Exploring mutations in a minibinder for RimO

The target is the N-terminal MTTase domain of RimO, the ribosomal protein uS12 methylthiotransferase of Thermotoga maritima.

Target sequence: MRVGIKVLGCPKNEADCEVLAGVLREGGHEIVFDVKDADVVVLDTCAFIEDAKRESIDEIFSFVDAKDQYGYKLVVKGCLVQRYYEELKKEIPEVDQWIGVADPEEIANAIENGTD

Starting binder: SERLFRIRQQLRQILLRAVLLVLNYKMERERLERMAANGGDKEEVRRRRERLERDFRKYSRQYREEYKRVLQ

Predicted starting complex, target first:
Amino acid sequence: MRVGIKVLGCPKNEADCEVLAGVLREGGHEIVFDVKDADVVVLDTCAFIEDAKRESIDEIFSFVDAKDQYGYKLVVKGCLVQRYYEELKKEIPEVDQWIGVADPEEIANAIENGTD
Amino acid sequence: SERLFRIRQQLRQILLRAVLLVLNYKMERERLERMAANGGDKEEVRRRRERLERDFRKYSRQYREEYKRVLQ
Repeated sequence: MRVGIKVLGCPKNEADCEVLAGVLREGGHEIVFDVKDADVVVLDTCAFIEDAKRESIDEIFSFVDAKDQYGYKLVVKGCLVQRYYEELKKEIPEVDQWIGVADPEEIANAIENGTD
Repeated sequence: SERLFRIRQQLRQILLRAVLLVLNYKMERERLERMAANGGDKEEVRRRRERLERDFRKYSRQYREEYKRVLQ
């Protein structure tokens, strides 16, 4: 798969996503930087403060709006999902996969298997 | 077109507020449950729960009506 990774928030999320990118490359996937090249877009989210929660939801909708134009599957992960999974799944059904907080190898396996 | 773009932006803002309403409702409900469990003032918790429920119903209805109006 060609996988695009978009990171919101803090340096910890960037570091975790660099590890995830490495795991995905070892699994035979390609990391891409433009959504037009992606089969899957992974959006890493933050809910630490209200502004981060709002920013994360705004970005989710931006990627939802672009799905039909570029044809990627949208995967949303991180602490926002860990806390609000049931609500987000109900309110934003256009997201293809929701992943909470997990180790990079678990996230990669979930993406490959299409499991929440 | 410019018209479709404006409609999409309006709908996006309504949906964003609706999602935040739901998430913040869950957050506040859980906070009030913790207050009650930790010996908080029962009457104060009751009043805040009633306001929370009333506001949630009011704004949920308002956002649904707003969404329908944009689609007309």

All structures and binding effects here are computed estimates, untested by experiment.

Trial 1. With glutamine in place of both Leu16 and Met27, how does the binder compare with the reference, the best design so far and initially the starting sequence?

Result: It is predicted to bind about as well, so neither mutation is kept. Gln16 still rests against target Ile57 and Phe61 and adds a hydrogen bond to Asp58, while Gln27 bonds to target Lys53. Losses elsewhere, including binder Leu23's contact with target Leu88, may offset these gains.

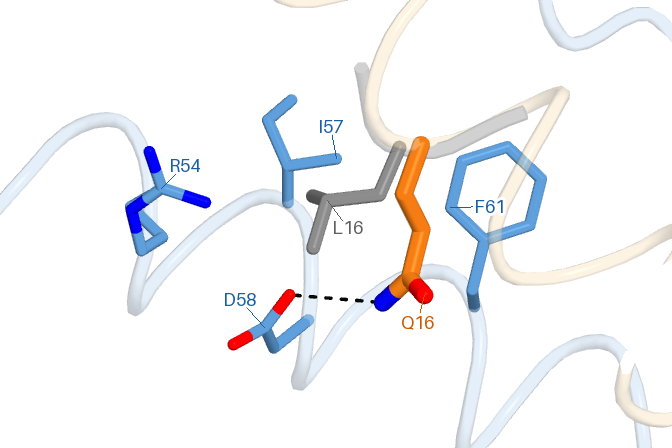
Glutamine in place of Leu16, with the old side chain gray, the new one orange, and target Arg54, Ile57, Asp58 and Phe61 blue. Only one of the repeated predictions is pictured each time, with dashes for its possible hydrogen bonds; some don't hold up in repeat predictions, and the text doesn't count them.

Trial 2. Would arginine in place of Phe5, with glutamine in place of both Leu15 and Leu16, compromise the binder's hold?

Result: Unlikely; the hold is predicted to tighten, and this becomes the reference. Both glutamines lie against target Phe61, and Gln15 adds hydrogen bonds to target Glu94 and the Glu91 backbone. Arg5 makes no lasting contact. The new bonds plausibly help, though no mutation is tested alone.

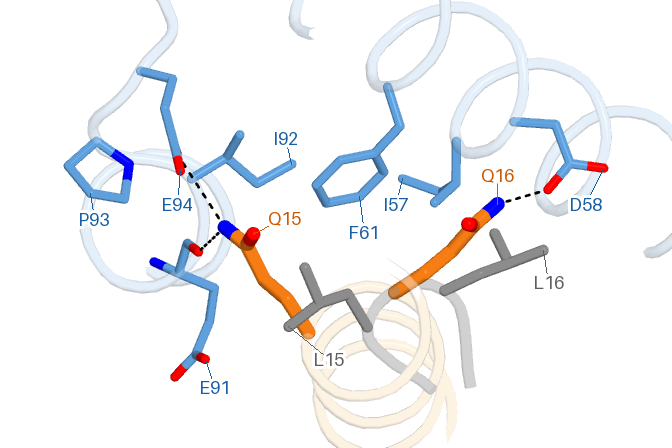
Glutamine in place of Leu15 and Leu16, near target Ile57, Phe61, Glu91 and Glu94.

Trial 3. What is alanine in place of Val19 likely to do to binding?

Result: It is predicted to diminish it greatly, so Val19 stays. Valine nestles among target Ile57, Phe61, Glu91 and Ile92, whereas the variant cannot be placed reliably. This reference seems to depend on filling that largely hydrophobic patch.

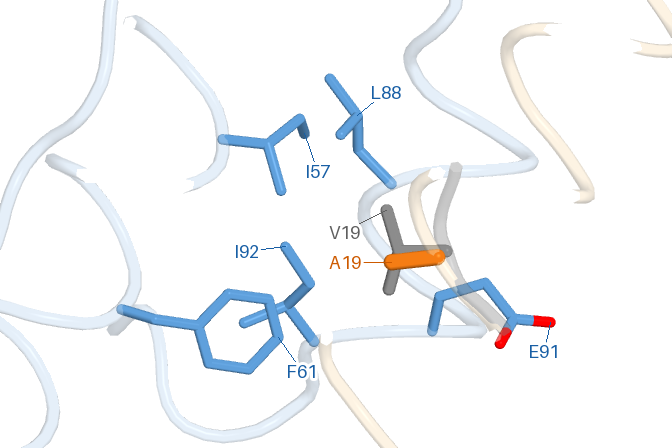
Alanine in place of Val19, near target Ile57, Phe61 and Ile92.

Trial 4. How does the variant with alanine in place of Gly40 and glutamate in place of Lys68 bind?

Result: Modelled binding is much like that of the reference, which stands. These binder positions, in the loop and second helix, have no persistent target contact before or after.

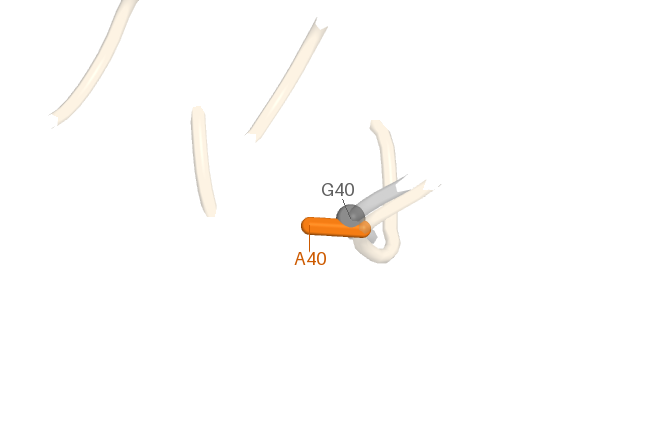
Alanine in place of Gly40, with no target residue close enough to show.

Trial 5. Would tryptophan in place of Gln15 loosen the binder's hold?

Result: Yes, the predicted loss is large, and Gln15 stays. The variant has no dependable binding position. Tryptophan probably cannot reproduce glutamine's bonds to target Glu91 and Glu94, and may be too bulky beside Phe61.

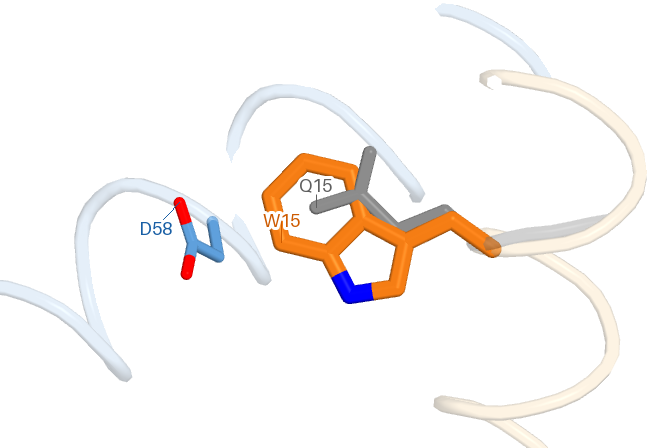
Tryptophan in place of Gln15, with the old binder overlaid on the new pose and target Asp58 shown.

Trial 6. What is lysine in place of Gln16 likely to do to binding?

Result: It is expected to enhance it, and Lys16 is carried forward. Lysine preserves the contact with target Phe61 and forms a salt bridge with Asp58, while binder Arg8 pairs with target Asp68. Matching these acidic residues with positive charges may explain the gain.

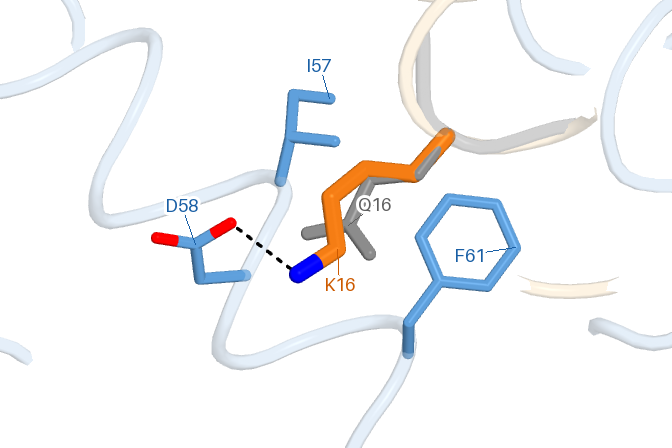
Lysine in place of Gln16, near target Ile57, Asp58 and Phe61.

Trial 7. How does binding compare with glutamine in place of both Lys16 and Met27?

Result: It is predicted to be slightly tighter, giving a new reference. Position 16 gives up its salt bridge, while position 27 trades simple contact with target Glu50 for hydrogen bonds to Glu50 and Lys53. Since Gln16 merely undoes the previous gain, Gln27 is the likely contributor. The same glutamines bring no benefit in trial 1, so context appears to matter.

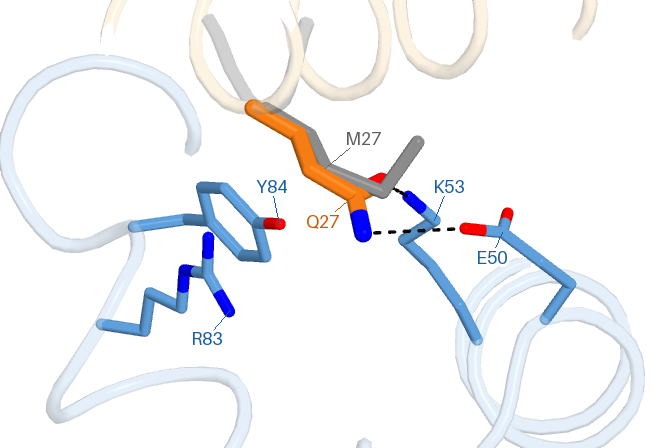
Glutamine in place of Met27, near target Glu50, Lys53, Arg83 and Tyr84.

Trial 8. Would lysine in place of Arg8 compromise the hold?

Result: Unlikely; the computed hold stays about the same, and Arg8 remains. Lysine forms a salt bridge with target Asp68, where arginine in this reference has no stable partner. The added contact brings no evident benefit.

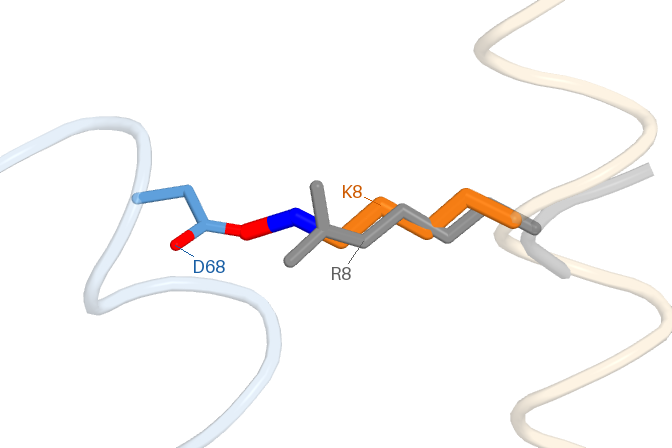
Lysine in place of Arg8, near target Asp68.

Trial 9. What are aspartate in place of Asn24, proline in place of Lys42 and glutamine in place of Glu66 likely to do?

Result: They are predicted to enhance binding slightly, and all are kept. Position 24 exchanges a hydrogen bond to target Lys53 for a salt bridge, though repulsion from target Glu50 may limit the benefit. The other positions do not engage the target, but their share cannot be separated.

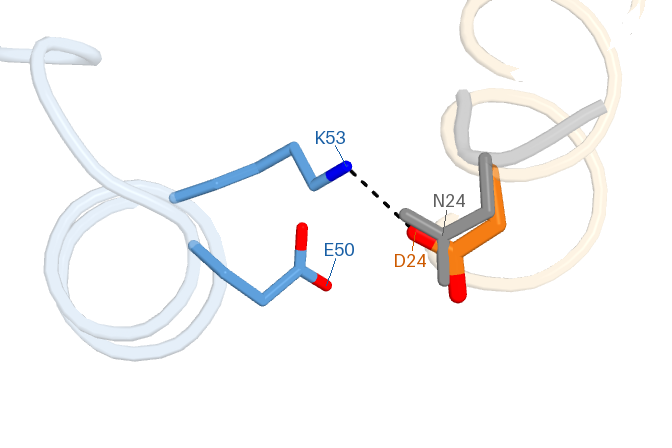
Aspartate in place of Asn24, near target Glu50 and Lys53.

Trial 10. How does the variant with valine in place of Leu23 bind?

Result: It is predicted to bind more weakly than the reference, so Leu23 stays. Valine still meets target Lys53, Ile57 and Tyr84 but no longer reaches Glu87. Leucine's extra length probably fills this site better, and leucine also suits a helix better.

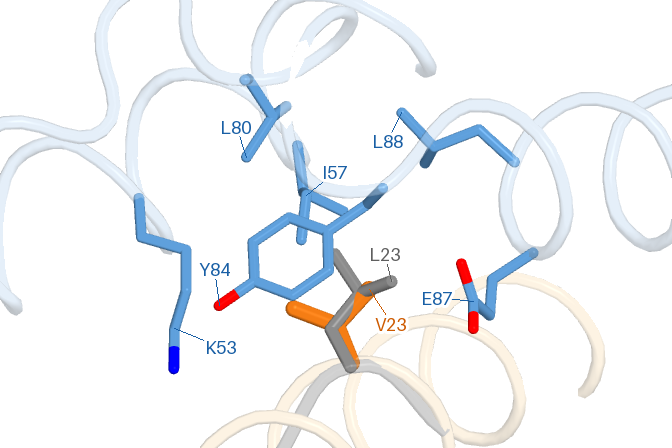
Valine in place of Leu23, near target Lys53, Ile57, Tyr84 and Glu87.

Trial 11. Would arginine in place of Ala18 weaken the binder's hold?

Result: Unlikely; the modelled hold tightens, and Arg18 joins the reference. Alanine has no lasting partner, whereas arginine lies along target Glu91 and forms a salt bridge with it. This apparently outweighs binder Arg12's lost packing against target Asp65.

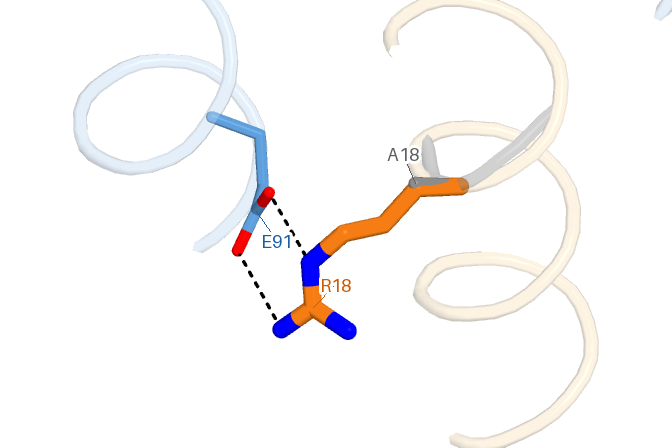
Arginine in place of Ala18, near target Glu91.

Trial 12. What are glutamate in place of Arg57 and asparagine in place of Tyr59 likely to do to binding?

Result: Little change is predicted, and neither is kept. These positions on the binder's second helix make no sustained target contact in either version.

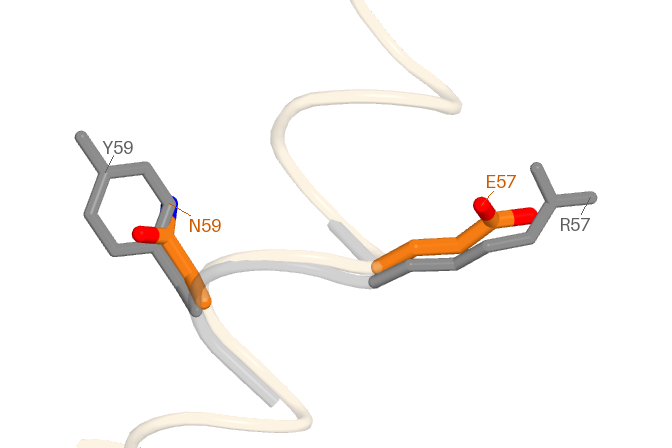
Glutamate in place of Arg57 and asparagine in place of Tyr59, with no target residue close enough to show.

Trial 13. How does alanine in place of Val19 compare with the present reference?

Result: It is predicted to bind about equally, and Val19 is retained. Alanine only grazes target Phe61 and Glu91, giving up valine's fit against Ile57, Phe61 and Ile92, and binder Arg12 loses its bridge to target Glu94. These contacts do not explain the tolerance. Interactions acquired since trial 3 may now compensate.

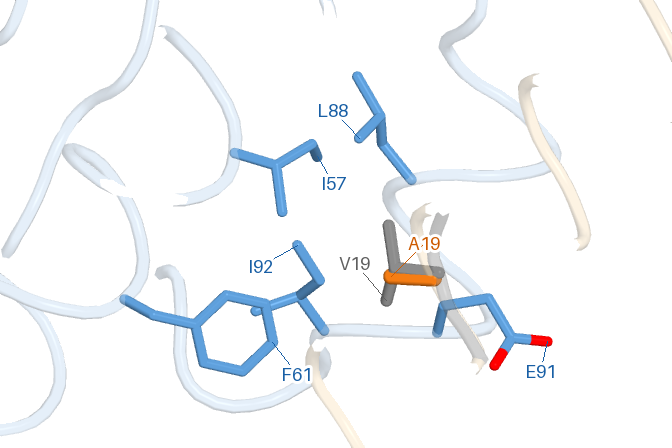
Alanine in place of Val19, near target Ile57, Phe61, Glu91 and Ile92.

Trial 14. Would tyrosine in place of Arg12, phenylalanine in place of Leu23 and tryptophan in place of Asp24 compromise the hold?

Result: Yes, severely by prediction, so the reference stands. No trustworthy arrangement of the complex emerges. The mutations remove the charges that pair Arg12 with target Asp65 and Glu94, and Asp24 with target Lys53. They also put a ring where Leu23 fits against target Ile57, Tyr84 and Leu88. Lost pairing and crowding may both contribute, and no single mutation can be blamed.

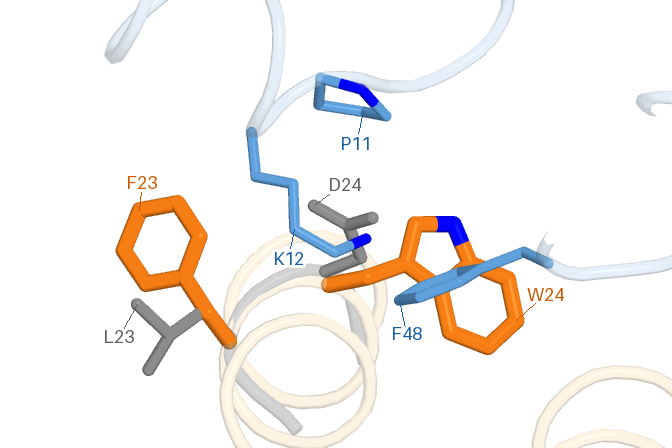
Phenylalanine in place of Leu23 and tryptophan in place of Asp24, with the old binder overlaid on the new pose and target Pro11, Lys12 and Phe48 shown.

Trial 15. What is tyrosine in place of Arg18 likely to do to binding?

Result: Essentially nothing is expected, and Arg18 stays. Tyrosine loses the salt bridge but still leans on target Glu91, suggesting that reaching this residue matters more than carrying a charge.

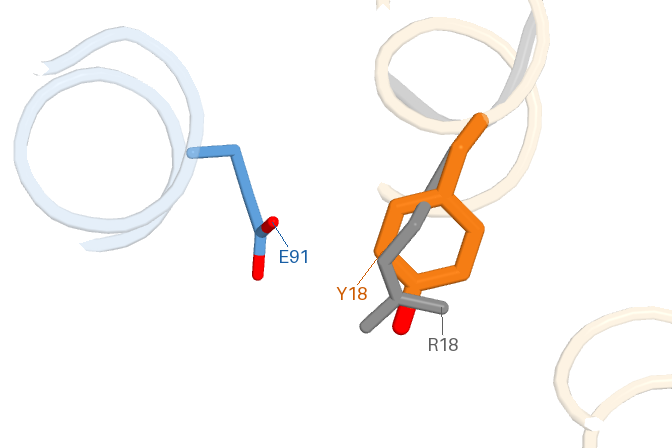
Tyrosine in place of Arg18, near target Glu91.

Trial 16. How does the variant with leucine in place of Gln27 bind?

Result: The prediction is that it probably binds more weakly, so Gln27 stays. Leucine cannot hydrogen-bond to target Lys53 and only brushes it, Glu50, Arg83 and Tyr84. These polar surroundings seem to prefer an amide, even though binder Arg31 gains a bridge to target Glu50.

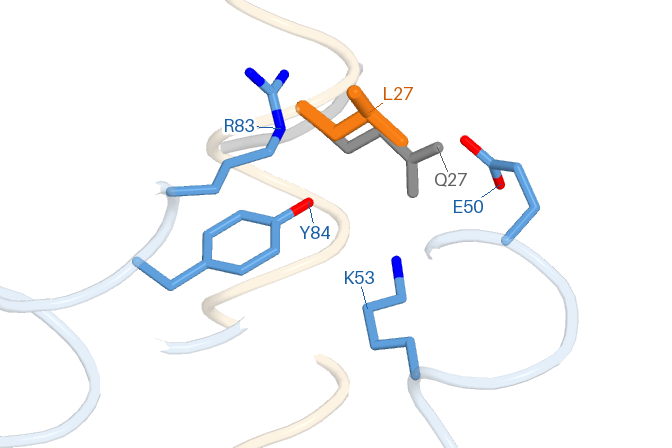
Leucine in place of Gln27, near target Glu50, Lys53, Arg83 and Tyr84.

Trial 17. Would lysine in place of both Arg8 and Arg29, with glutamate in place of Gln66, loosen the hold?

Result: Unlikely; the predicted hold is about the same, and none is kept. Lys8 again pairs with target Asp68 without apparent benefit, while positions 29 and 66 remain without a regular target partner.

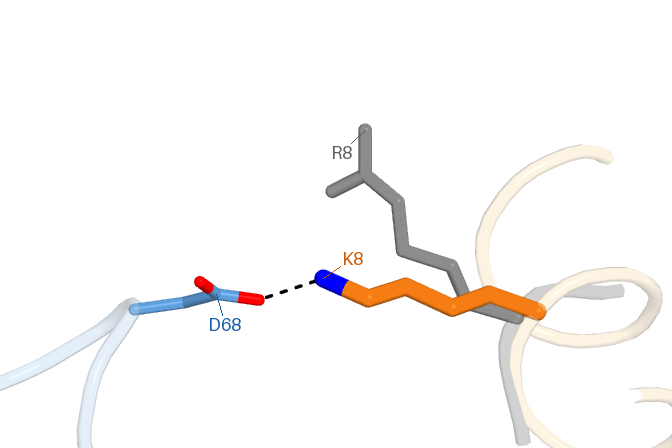
Lysine in place of Arg8, beside target Asp68.

The best design overall comes from trial 11 and is predicted to bind far better than the start, with a confidently modelled interface. It carries Arg5, Gln15, Gln16, Arg18, Asp24, Gln27, Pro42 and Gln66.

Final binder: SERLRRIRQQLRQIQQRRVLLVLDYKQERERLERMAANGGDPEEVRRRRERLERDFRKYSRQYREQYKRVLQ

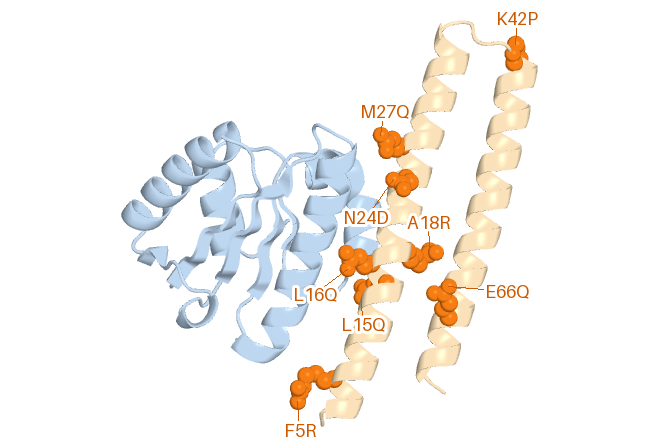
The final complex, with the target pale blue, the binder pale orange and side chains that differ from the start as orange spheres.

For this target, the predictions favor a binding helix with an aliphatic center: binder Val19, Leu20 and Leu23 cover the surface around target Ile57, Phe61, Tyr84, Leu88 and Ile92. Around that center they favor side chains that both pack and make polar bonds. Binder Arg12 meets target Asp65 and Glu94, Gln15 meets Glu94 and the Glu91 backbone, and Lys26 meets Glu87. Glutamine or lysine at position 16 suits target Phe61 and Asp58, arginine or tyrosine at 18 reaches target Glu91, and Asp24 and Gln27 complement target Lys53.

The predictions argue against tryptophan at 15, valine at 23, aromatic residues at 12, 23 and 24 together, and probably leucine at 27. Alanine at 19 is risky, being tolerated only in the later design. They offer little reward for lysine at 8 or for the changes tried in the loop and second helix.